User: A phenylalanine sits on a strand of this target, at the site the binder faces. What sort of neighbor would suit it?

Expert: Phenylalanine is large, aromatic and nonpolar, so in general it favors nonpolar company. Charged residues lie around it, though, so a binder must satisfy both. The target is a peptidase from Weeksellaceae, perhaps one domain of it, and the binder is a nanobody. The structures are predicted, and the binding outcomes are read from how good those predicted interfaces look; nothing here is measured.

User: Here are the starting sequences, each numbered sequentially along its own chain.
Target: MSTHLYIATAKKQYGKLAKGMFVEITIRNASRPPTQKEVLEAINEKYGDKTAVNGLSLSNFDIAKQ
Starting nanobody: QVQLQESGGGLVQAGGSLRLSCAASGRIPSTAILGWFRQAPGTEREFVAAIKWSDGSAYYADSVKGRFTISIDKAKNTVYLQMNSLKPEDTAVYYCAARLKYSNGRARIYWGQGTQVTVSS

The predicted pose of the binder on its target:
Amino acid sequence: MSTHLYIATAKKQYGKLAKGMFVEITIRNASRPPTQKEVLEAINEKYGDKTAVNGLSLSNFDIAKQ
Amino acid sequence: QVQLQESGGGLVQAGGSLRLSCAASGRIPSTAILGWFRQAPGTEREFVAAIKWSDGSAYYADSVKGRFTISIDKAKNTVYLQMNSLKPEDTAVYYCAARLKYSNGRARIYWGQGTQVTVSS
């Protein structure tokens, strides 16, 4: 069993997503970075629905492994 | 290892001001981003403000722009949140957080314990 932690940091403001905003993302049983869907879902789960909306892509985030 | 300790919360009437402090114990790398987040009962945690440790560039949630100011004092290893024109909807537990990014490309988030801010009408 493996757990890999990533931190996504927003590069620019987009709606309710503020530049510099960051979130931890857990990837279980895989050795890969999070997908776009996983990043947006993690933000919305932690900060509320519609914080990360359609139009955001992975290029809007700095993704770093913990 | 970084530990964060918030202080300065309390009870204030609407229209009033408070200044929150977050003292960091431990080394903060120049690539760090420090920030303030808040959570009211029954709600998700909300981003308030962030600041780059290196140059003091600050970023704000729309709901607090013009009212709140984030700042740093590197000599005291401390980040501040000046809150002016407070409203009842600003009532929450305020958390300090730091995202540290290291030279090997890895990162970590550290959280404080939180400080209560209550704004009465």
The phenylalanine is target Phe22. Imagine a mutant that differs from the start only by Y59M + I109V, in CDR2 and CDR3. How would its affinity compare?

Expert: Lower than the starting design's, by prediction, so the start remains the reference. Neither the start nor this mutant has a confidently predicted pose, so no contact can be blamed. Both mutations keep a nonpolar character, but Y59M gives up an aromatic ring and a hydroxyl.

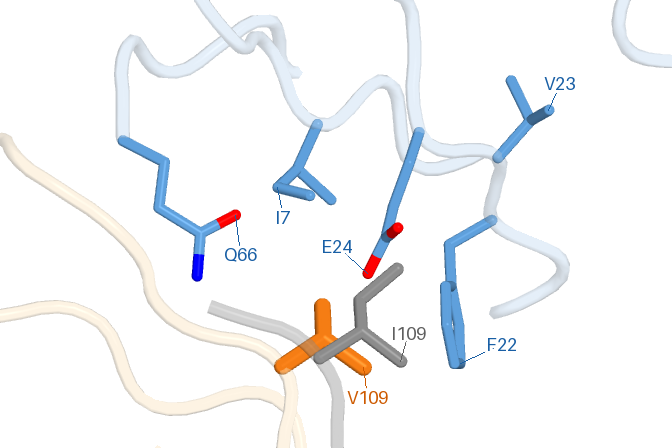
Close-up of I109V, with the old side chain in gray, the new one in orange and target residues including Ile7, Phe22 and Glu24 in blue. Here and below, any dashes link polar atoms that lie close in one sampled model; the description keeps to bonds found in a majority of the models.

User: Which direction does binding move with P29S + K52F, in CDR1 and CDR2?

Expert: Upward, by prediction, and this mutant becomes the best design so far. Phe52 now packs against target Lys19 and Gly20, while Ser29 makes no steady contact. An aromatic ring can rest on the carbon chain of a lysine, which may help here. Still, the two mutations arrive together, and the start offers no reliable contacts for comparison.

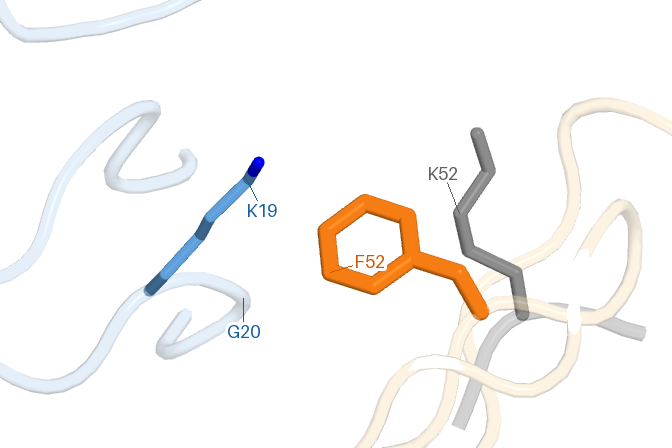
Close-up of K52F beside target Lys19 and Gly20.

User: Would I33H + R106S, in CDR1 and CDR3, tighten or loosen the grip on the target?

Expert: Loosen it greatly, according to the predictions, so the best design so far stands. In that design, Ile33 packs on target Gly20 and Phe22. Arg106 packs on target Lys65, despite the like charges, and its side chain hydrogen-bonds to the backbone of target Gln66. The mutant has no confident pose. Polar His33 probably suits Phe22 less well, and Ser106 is much shorter than arginine, but the pair doesn't say which matters more.

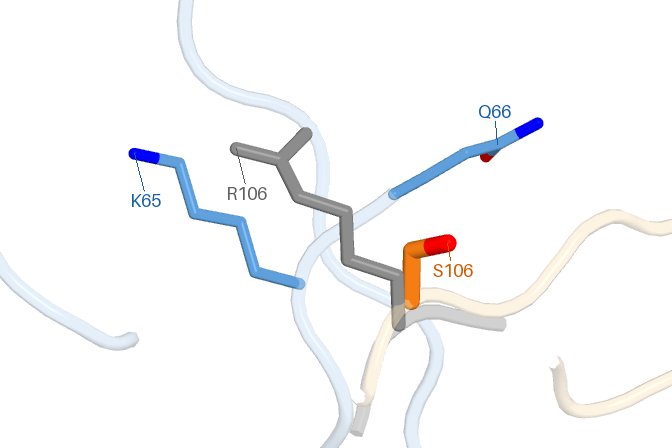
Close-up of R106S beside target Lys65 and Gln66.

User: I'm tempted to drop K101Q + R108A, both in CDR3, from the panel. Would that mean missing a better binder?

Expert: No, drop it; predicted binding declines. Lys101 forms a salt bridge with target Asp62, and neutral Gln101 can only graze that residue. At 108, arginine and alanine alike make slight contact with target Ile7 and Gln66. The lost charge pairing is a likely reason, though the mutations aren't tested apart. The reference is unchanged.

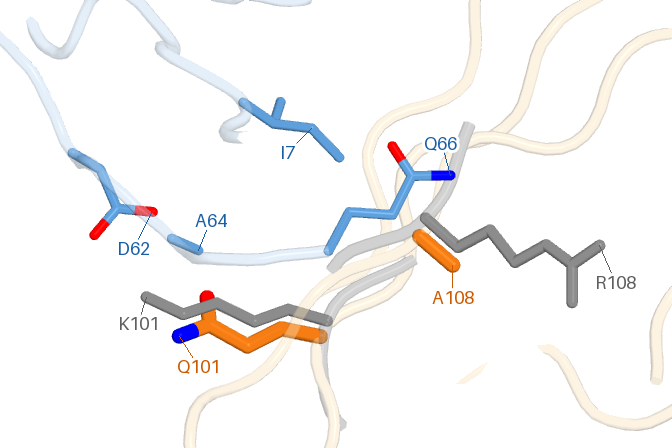
Close-up of K101Q and R108A near target Ile7, Asp62, Ala64 and Gln66.

User: Now picture the best design so far with only Y59W + R108Y added. How does its affinity compare?

Expert: Lower, by prediction, so it isn't carried forward. Tyr59 in CDR2 packs on target Lys19, and Arg108 in CDR3 has its slight contacts with Ile7 and Gln66. With both replaced by aromatic residues, no confident pose remains. Trp59 is bulkier than tyrosine and may fit poorly, but the contacts can't separate its effect from that of Tyr108.

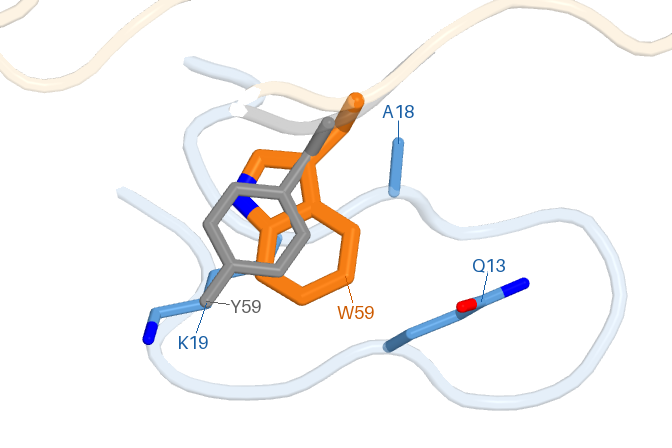
Close-up of Y59W near target Gln13, Ala18 and Lys19.

User: Which way does binding go with R99K, in CDR3?

Expert: Nowhere much; it's predicted to stay about flat, and the reference is kept. Lys99 still packs on target Ile7 and Phe22 and still hydrogen-bonds to Thr9. The salt bridge from Arg99 to target Asp62 disappears, as does packing by the binder's Ala50 on Gly20. The contacts that survive may be enough to hold binding level.

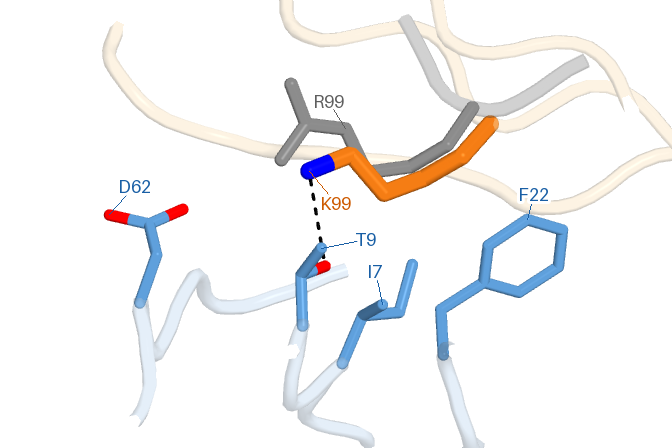
Close-up of R99K near target Ile7, Thr9, Phe22 and Asp62.

User: And F52M, back in CDR2: does it tighten or loosen the grip?

Expert: Tighten it, by prediction, so Met52 replaces Phe52 in the best design so far. Oddly, Met52 touches target Lys19 and Gly20 only lightly, where Phe52 packed on both. Elsewhere, the binder's Phe37 gains packing on target Lys46, while Phe47 loses Ala18 and Ala50 loses Gly20. Arg45 is no longer near like-charged Lys46, but Glu44 now lies near like-charged Glu45. This mixed exchange doesn't clearly explain the gain.

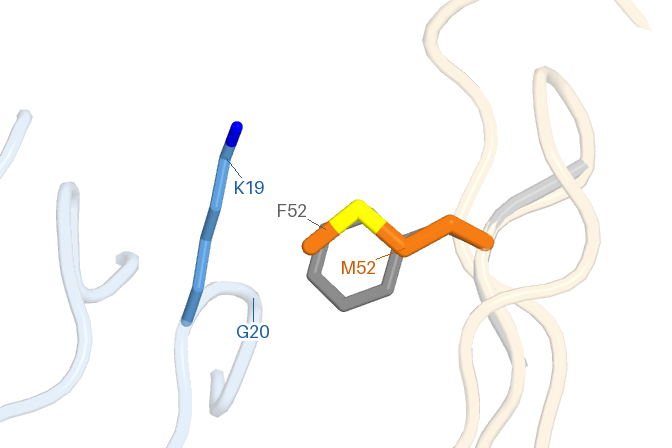
Close-up of F52M at target Lys19 and Gly20, with the old binder laid onto the new pose.

User: I could leave Y59M, on its own this time, out of the panel. Would a better binder be missed?

Expert: No, leave it out; binding is predicted to decline. Tyr59 packs on target Ala18, Gly20 and Met21 and hydrogen-bonds to the backbone of Gly20 and Met21. Met59 keeps the packing but loses the hydrogen bonds, the probable cost of a side chain without a hydroxyl. Tyr59 stays.

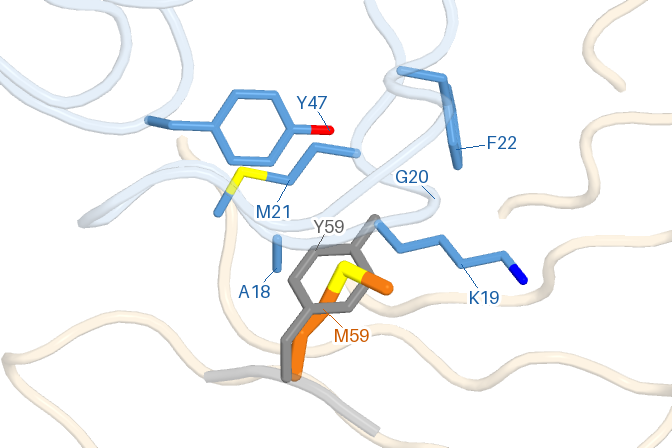
Close-up of Y59M near target Ala18, Gly20 and Met21.

User: Suppose the only differences are M52E + R99I, in CDR2 and CDR3. What happens to affinity?

Expert: It comes out far lower in the predictions, and the reference stays put. Met52's light touches on target Lys19 and Gly20 and Arg99's packing on Ile7 and Phe22, with its hydrogen bond to Thr9, give way to no confident pose. Ile99 is nonpolar and can't make that side-chain hydrogen bond, a plausible part of the loss. Glu52 could in principle attract Lys19, yet there's no sign of a benefit.

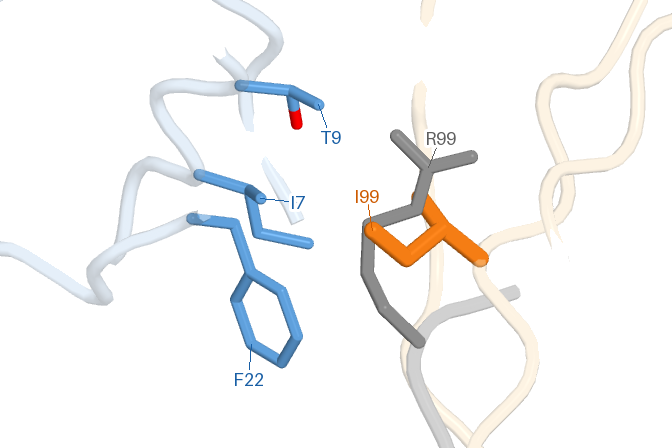
Close-up of R99I near target Ile7, Thr9 and Phe22.

User: Y59M + I109V returns, now on the best design so far. Which direction does binding move?

Expert: Upward, and by a large margin, by prediction; both mutations are carried forward. Met59 keeps Tyr59's packing on target Ala18, Gly20 and Met21 without its hydrogen bonds. Val109 packs on Ile7, Phe22 and Glu24, just as Ile109 did. Around them, Phe47 gains a backbone-to-backbone hydrogen bond with target Lys46, Arg106 packs on Gln66, and Trp111 hydrogen-bonds to Glu24. Since Y59M alone was predicted to be worse, the gain seems to need Val109 or the pair, but I109V is never tested alone.

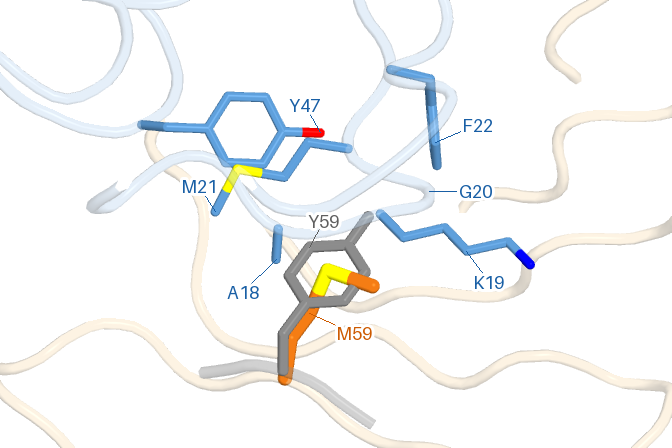
Close-up of Y59M near target Ala18, Gly20 and Met21.

User: Would R106S by itself tighten or loosen the hold?

Expert: Loosen it, by prediction, so Arg106 is retained. Arg106 packs on target Lys65 and Gln66, and its side chain hydrogen-bonds to Gln66's backbone. Ser106 only grazes Ala64 and Lys65. With nothing else mutated, the loss belongs to this position, probably because serine is too short to replace those contacts.

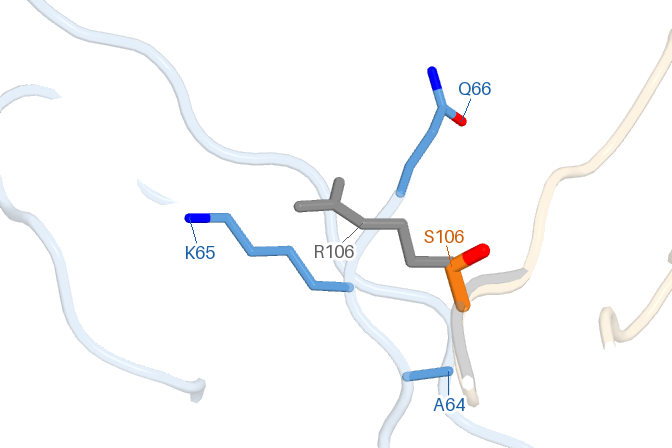
Close-up of R106S near target Ala64, Lys65 and Gln66.

User: Should K101H + V109D, both in CDR3, be dropped, or would that lose a better binder?

Expert: Drop it; predicted binding falls sharply. Lys101 has its salt bridge with target Asp62 and packs on Ala64, while Val109 packs on Ile7, Phe22 and Glu24. The mutant has no confident pose. Asp109 would put a negative charge among nonpolar residues and near acidic Glu24, a likely problem, but K101H may contribute too. The best design so far is unchanged.

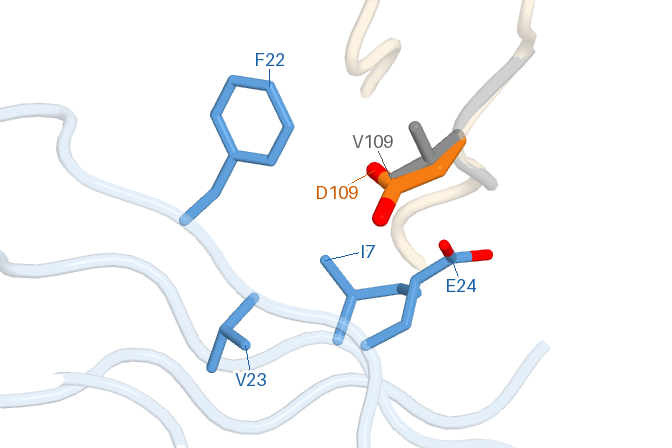
Close-up of V109D near target Ile7, Phe22 and Glu24, with the mutant laid onto the earlier design's pose.

User: How would affinity compare if only R99I + A107L, again in CDR3, were changed?

Expert: Far lower, by prediction, so neither mutation is kept. Arg99 packs on target Ile7 and Phe22 and hydrogen-bonds to Thr9. Ala107 packs on Ile7 and shares a backbone-to-backbone hydrogen bond with Lys65. No confident pose survives the change. Leu107 may be too bulky for alanine's place, and Ile99 lacks arginine's polar group; the pair leaves their shares unresolved.

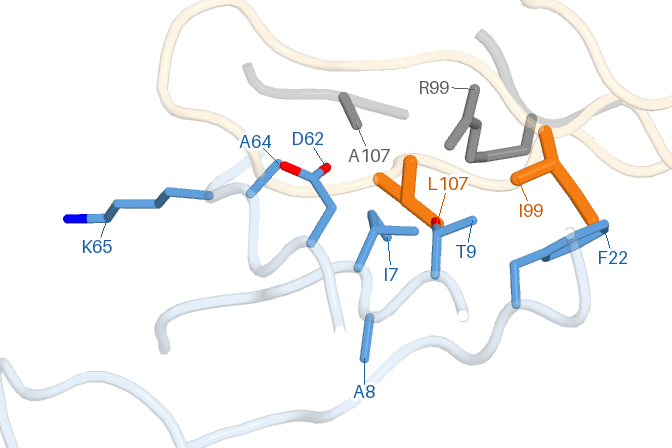
Close-up of A107L and R99I near target Ile7, Thr9, Phe22 and Lys65, with the mutant laid onto the earlier design's pose.

User: Which way does G105F + R106Q, on neighboring CDR3 positions, push binding?

Expert: Downward, by prediction, and the reference holds. Phe105 gains a backbone-to-backbone hydrogen bond with target Lys65, where Gly105 only brushed Ala64, and Val109's backbone gains one to Gln66. Against that, Gln106 keeps just slight contacts with Ala64 and Lys65, and Lys101 no longer packs on Ala64. Losing arginine's larger contact is a reasonable explanation, though G105F isn't isolated.

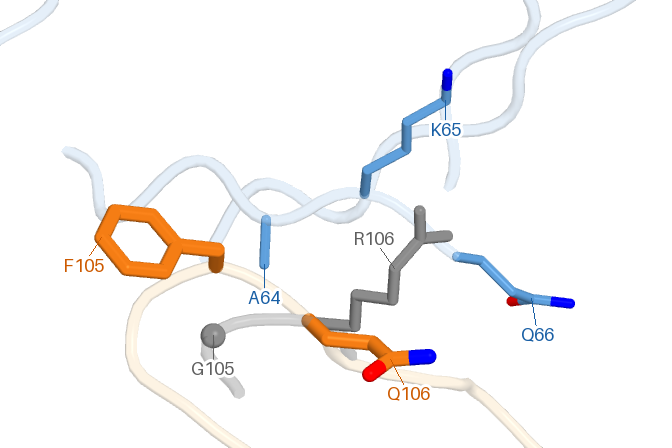
Close-up of R106Q and G105F near target Ala64, Lys65 and Gln66.

User: Does I33L + G105D, in CDR1 and CDR3, tighten or loosen the grip?

Expert: Loosen it a great deal, by prediction; Ile33 and Gly105 remain. Ile33 packs on target Gly20 and Phe22, and Gly105 lightly touches Ala64, but the mutant has no confident pose. Leucine is as greasy as isoleucine but differently branched, so shape may matter. The new charge at Asp105 could also be responsible.

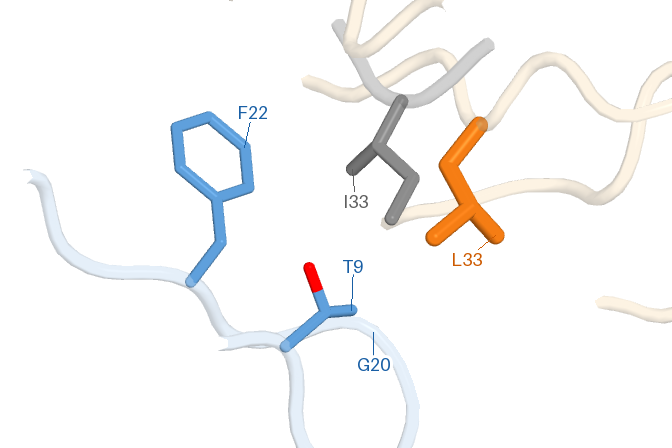
Close-up of I33L near target Thr9, Gly20 and Phe22.

User: If I33M alone were cut from the panel, would that be a missed opportunity?

Expert: No, cut it; binding is predicted to drop severely. Ile33's packing on target Gly20 and Phe22 gives way to no confident pose. This is the only mutation, so the loss belongs to position 33. Methionine is nonpolar too, which suggests that isoleucine's compact, branched shape matters as well as its greasiness. Ile33 is kept.

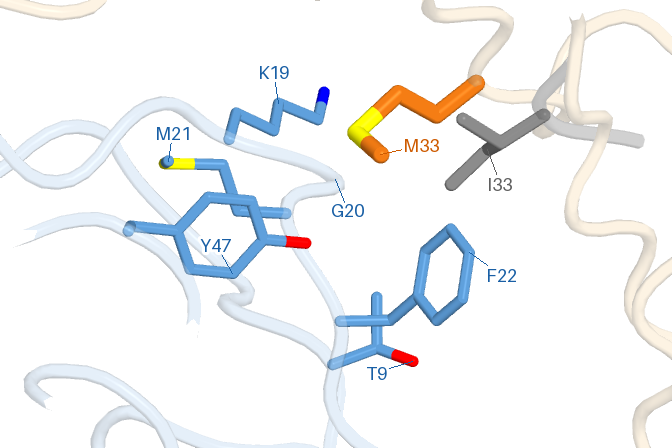
Close-up of I33M near target Gly20, Met21 and Phe22.

User: Take the best design so far and change only I33P + R106Y. Where does its affinity land?

Expert: Much lower, by prediction, and the best design so far is retained. Ile33's packing on Gly20 and Phe22 and Arg106's contacts with Lys65 and Gln66 are replaced by no confident pose. Proline is nonpolar but rigid and shaped differently, while Tyr106 lacks arginine's charge. Either could hurt, and the pair doesn't divide the blame.

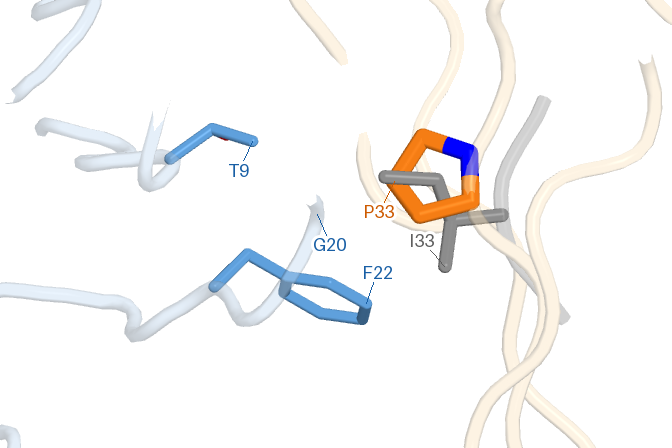
Close-up of I33P near target Thr9, Gly20 and Phe22.

User: Which design comes out best overall?

Expert: The one that took on Y59M + I109V the second time. Relative to the start it carries P29S, K52M, Y59M and I109V, and its binding is predicted to be far better.
Final nanobody: QVQLQESGGGLVQAGGSLRLSCAASGRISSTAILGWFRQAPGTEREFVAAIMWSDGSAMYADSVKGRFTISIDKAKNTVYLQMNSLKPEDTAVYYCAARLKYSNGRARVYWGQGTQVTVSS

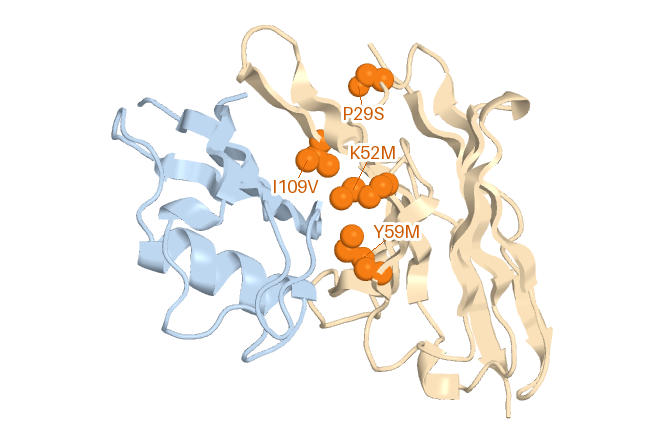
The whole final complex, with the target in pale blue, the binder in pale orange and the side chains that differ from the start as orange spheres.

User: So what does this target want from a binder?

Expert: The predictions favor isoleucine at 33, against target Gly20 and Phe22: methionine alone is far worse, and histidine, leucine and proline fare as badly in pairs. They favor a nonpolar residue at 109, facing Ile7, Phe22 and Glu24; valine belongs to the best design, while aspartate appears only in a far worse pair.

Keep Arg106 for Lys65 and Gln66, since serine alone weakens predicted binding. Lys101 suits acidic Asp62; glutamine and histidine both appear in losing pairs. At 99, arginine or lysine can pack on Ile7 and Phe22 while hydrogen-bonding to Thr9, whereas isoleucine appears only in far worse pairs.

In CDR2, methionine is favored over phenylalanine at 52, for reasons the contacts leave unclear. Met59 is favored alongside Val109, but not when introduced alone beside Ile109. Be wary of bulk at 107 and of bulk or negative charge at 105, though those warnings rest on paired mutations.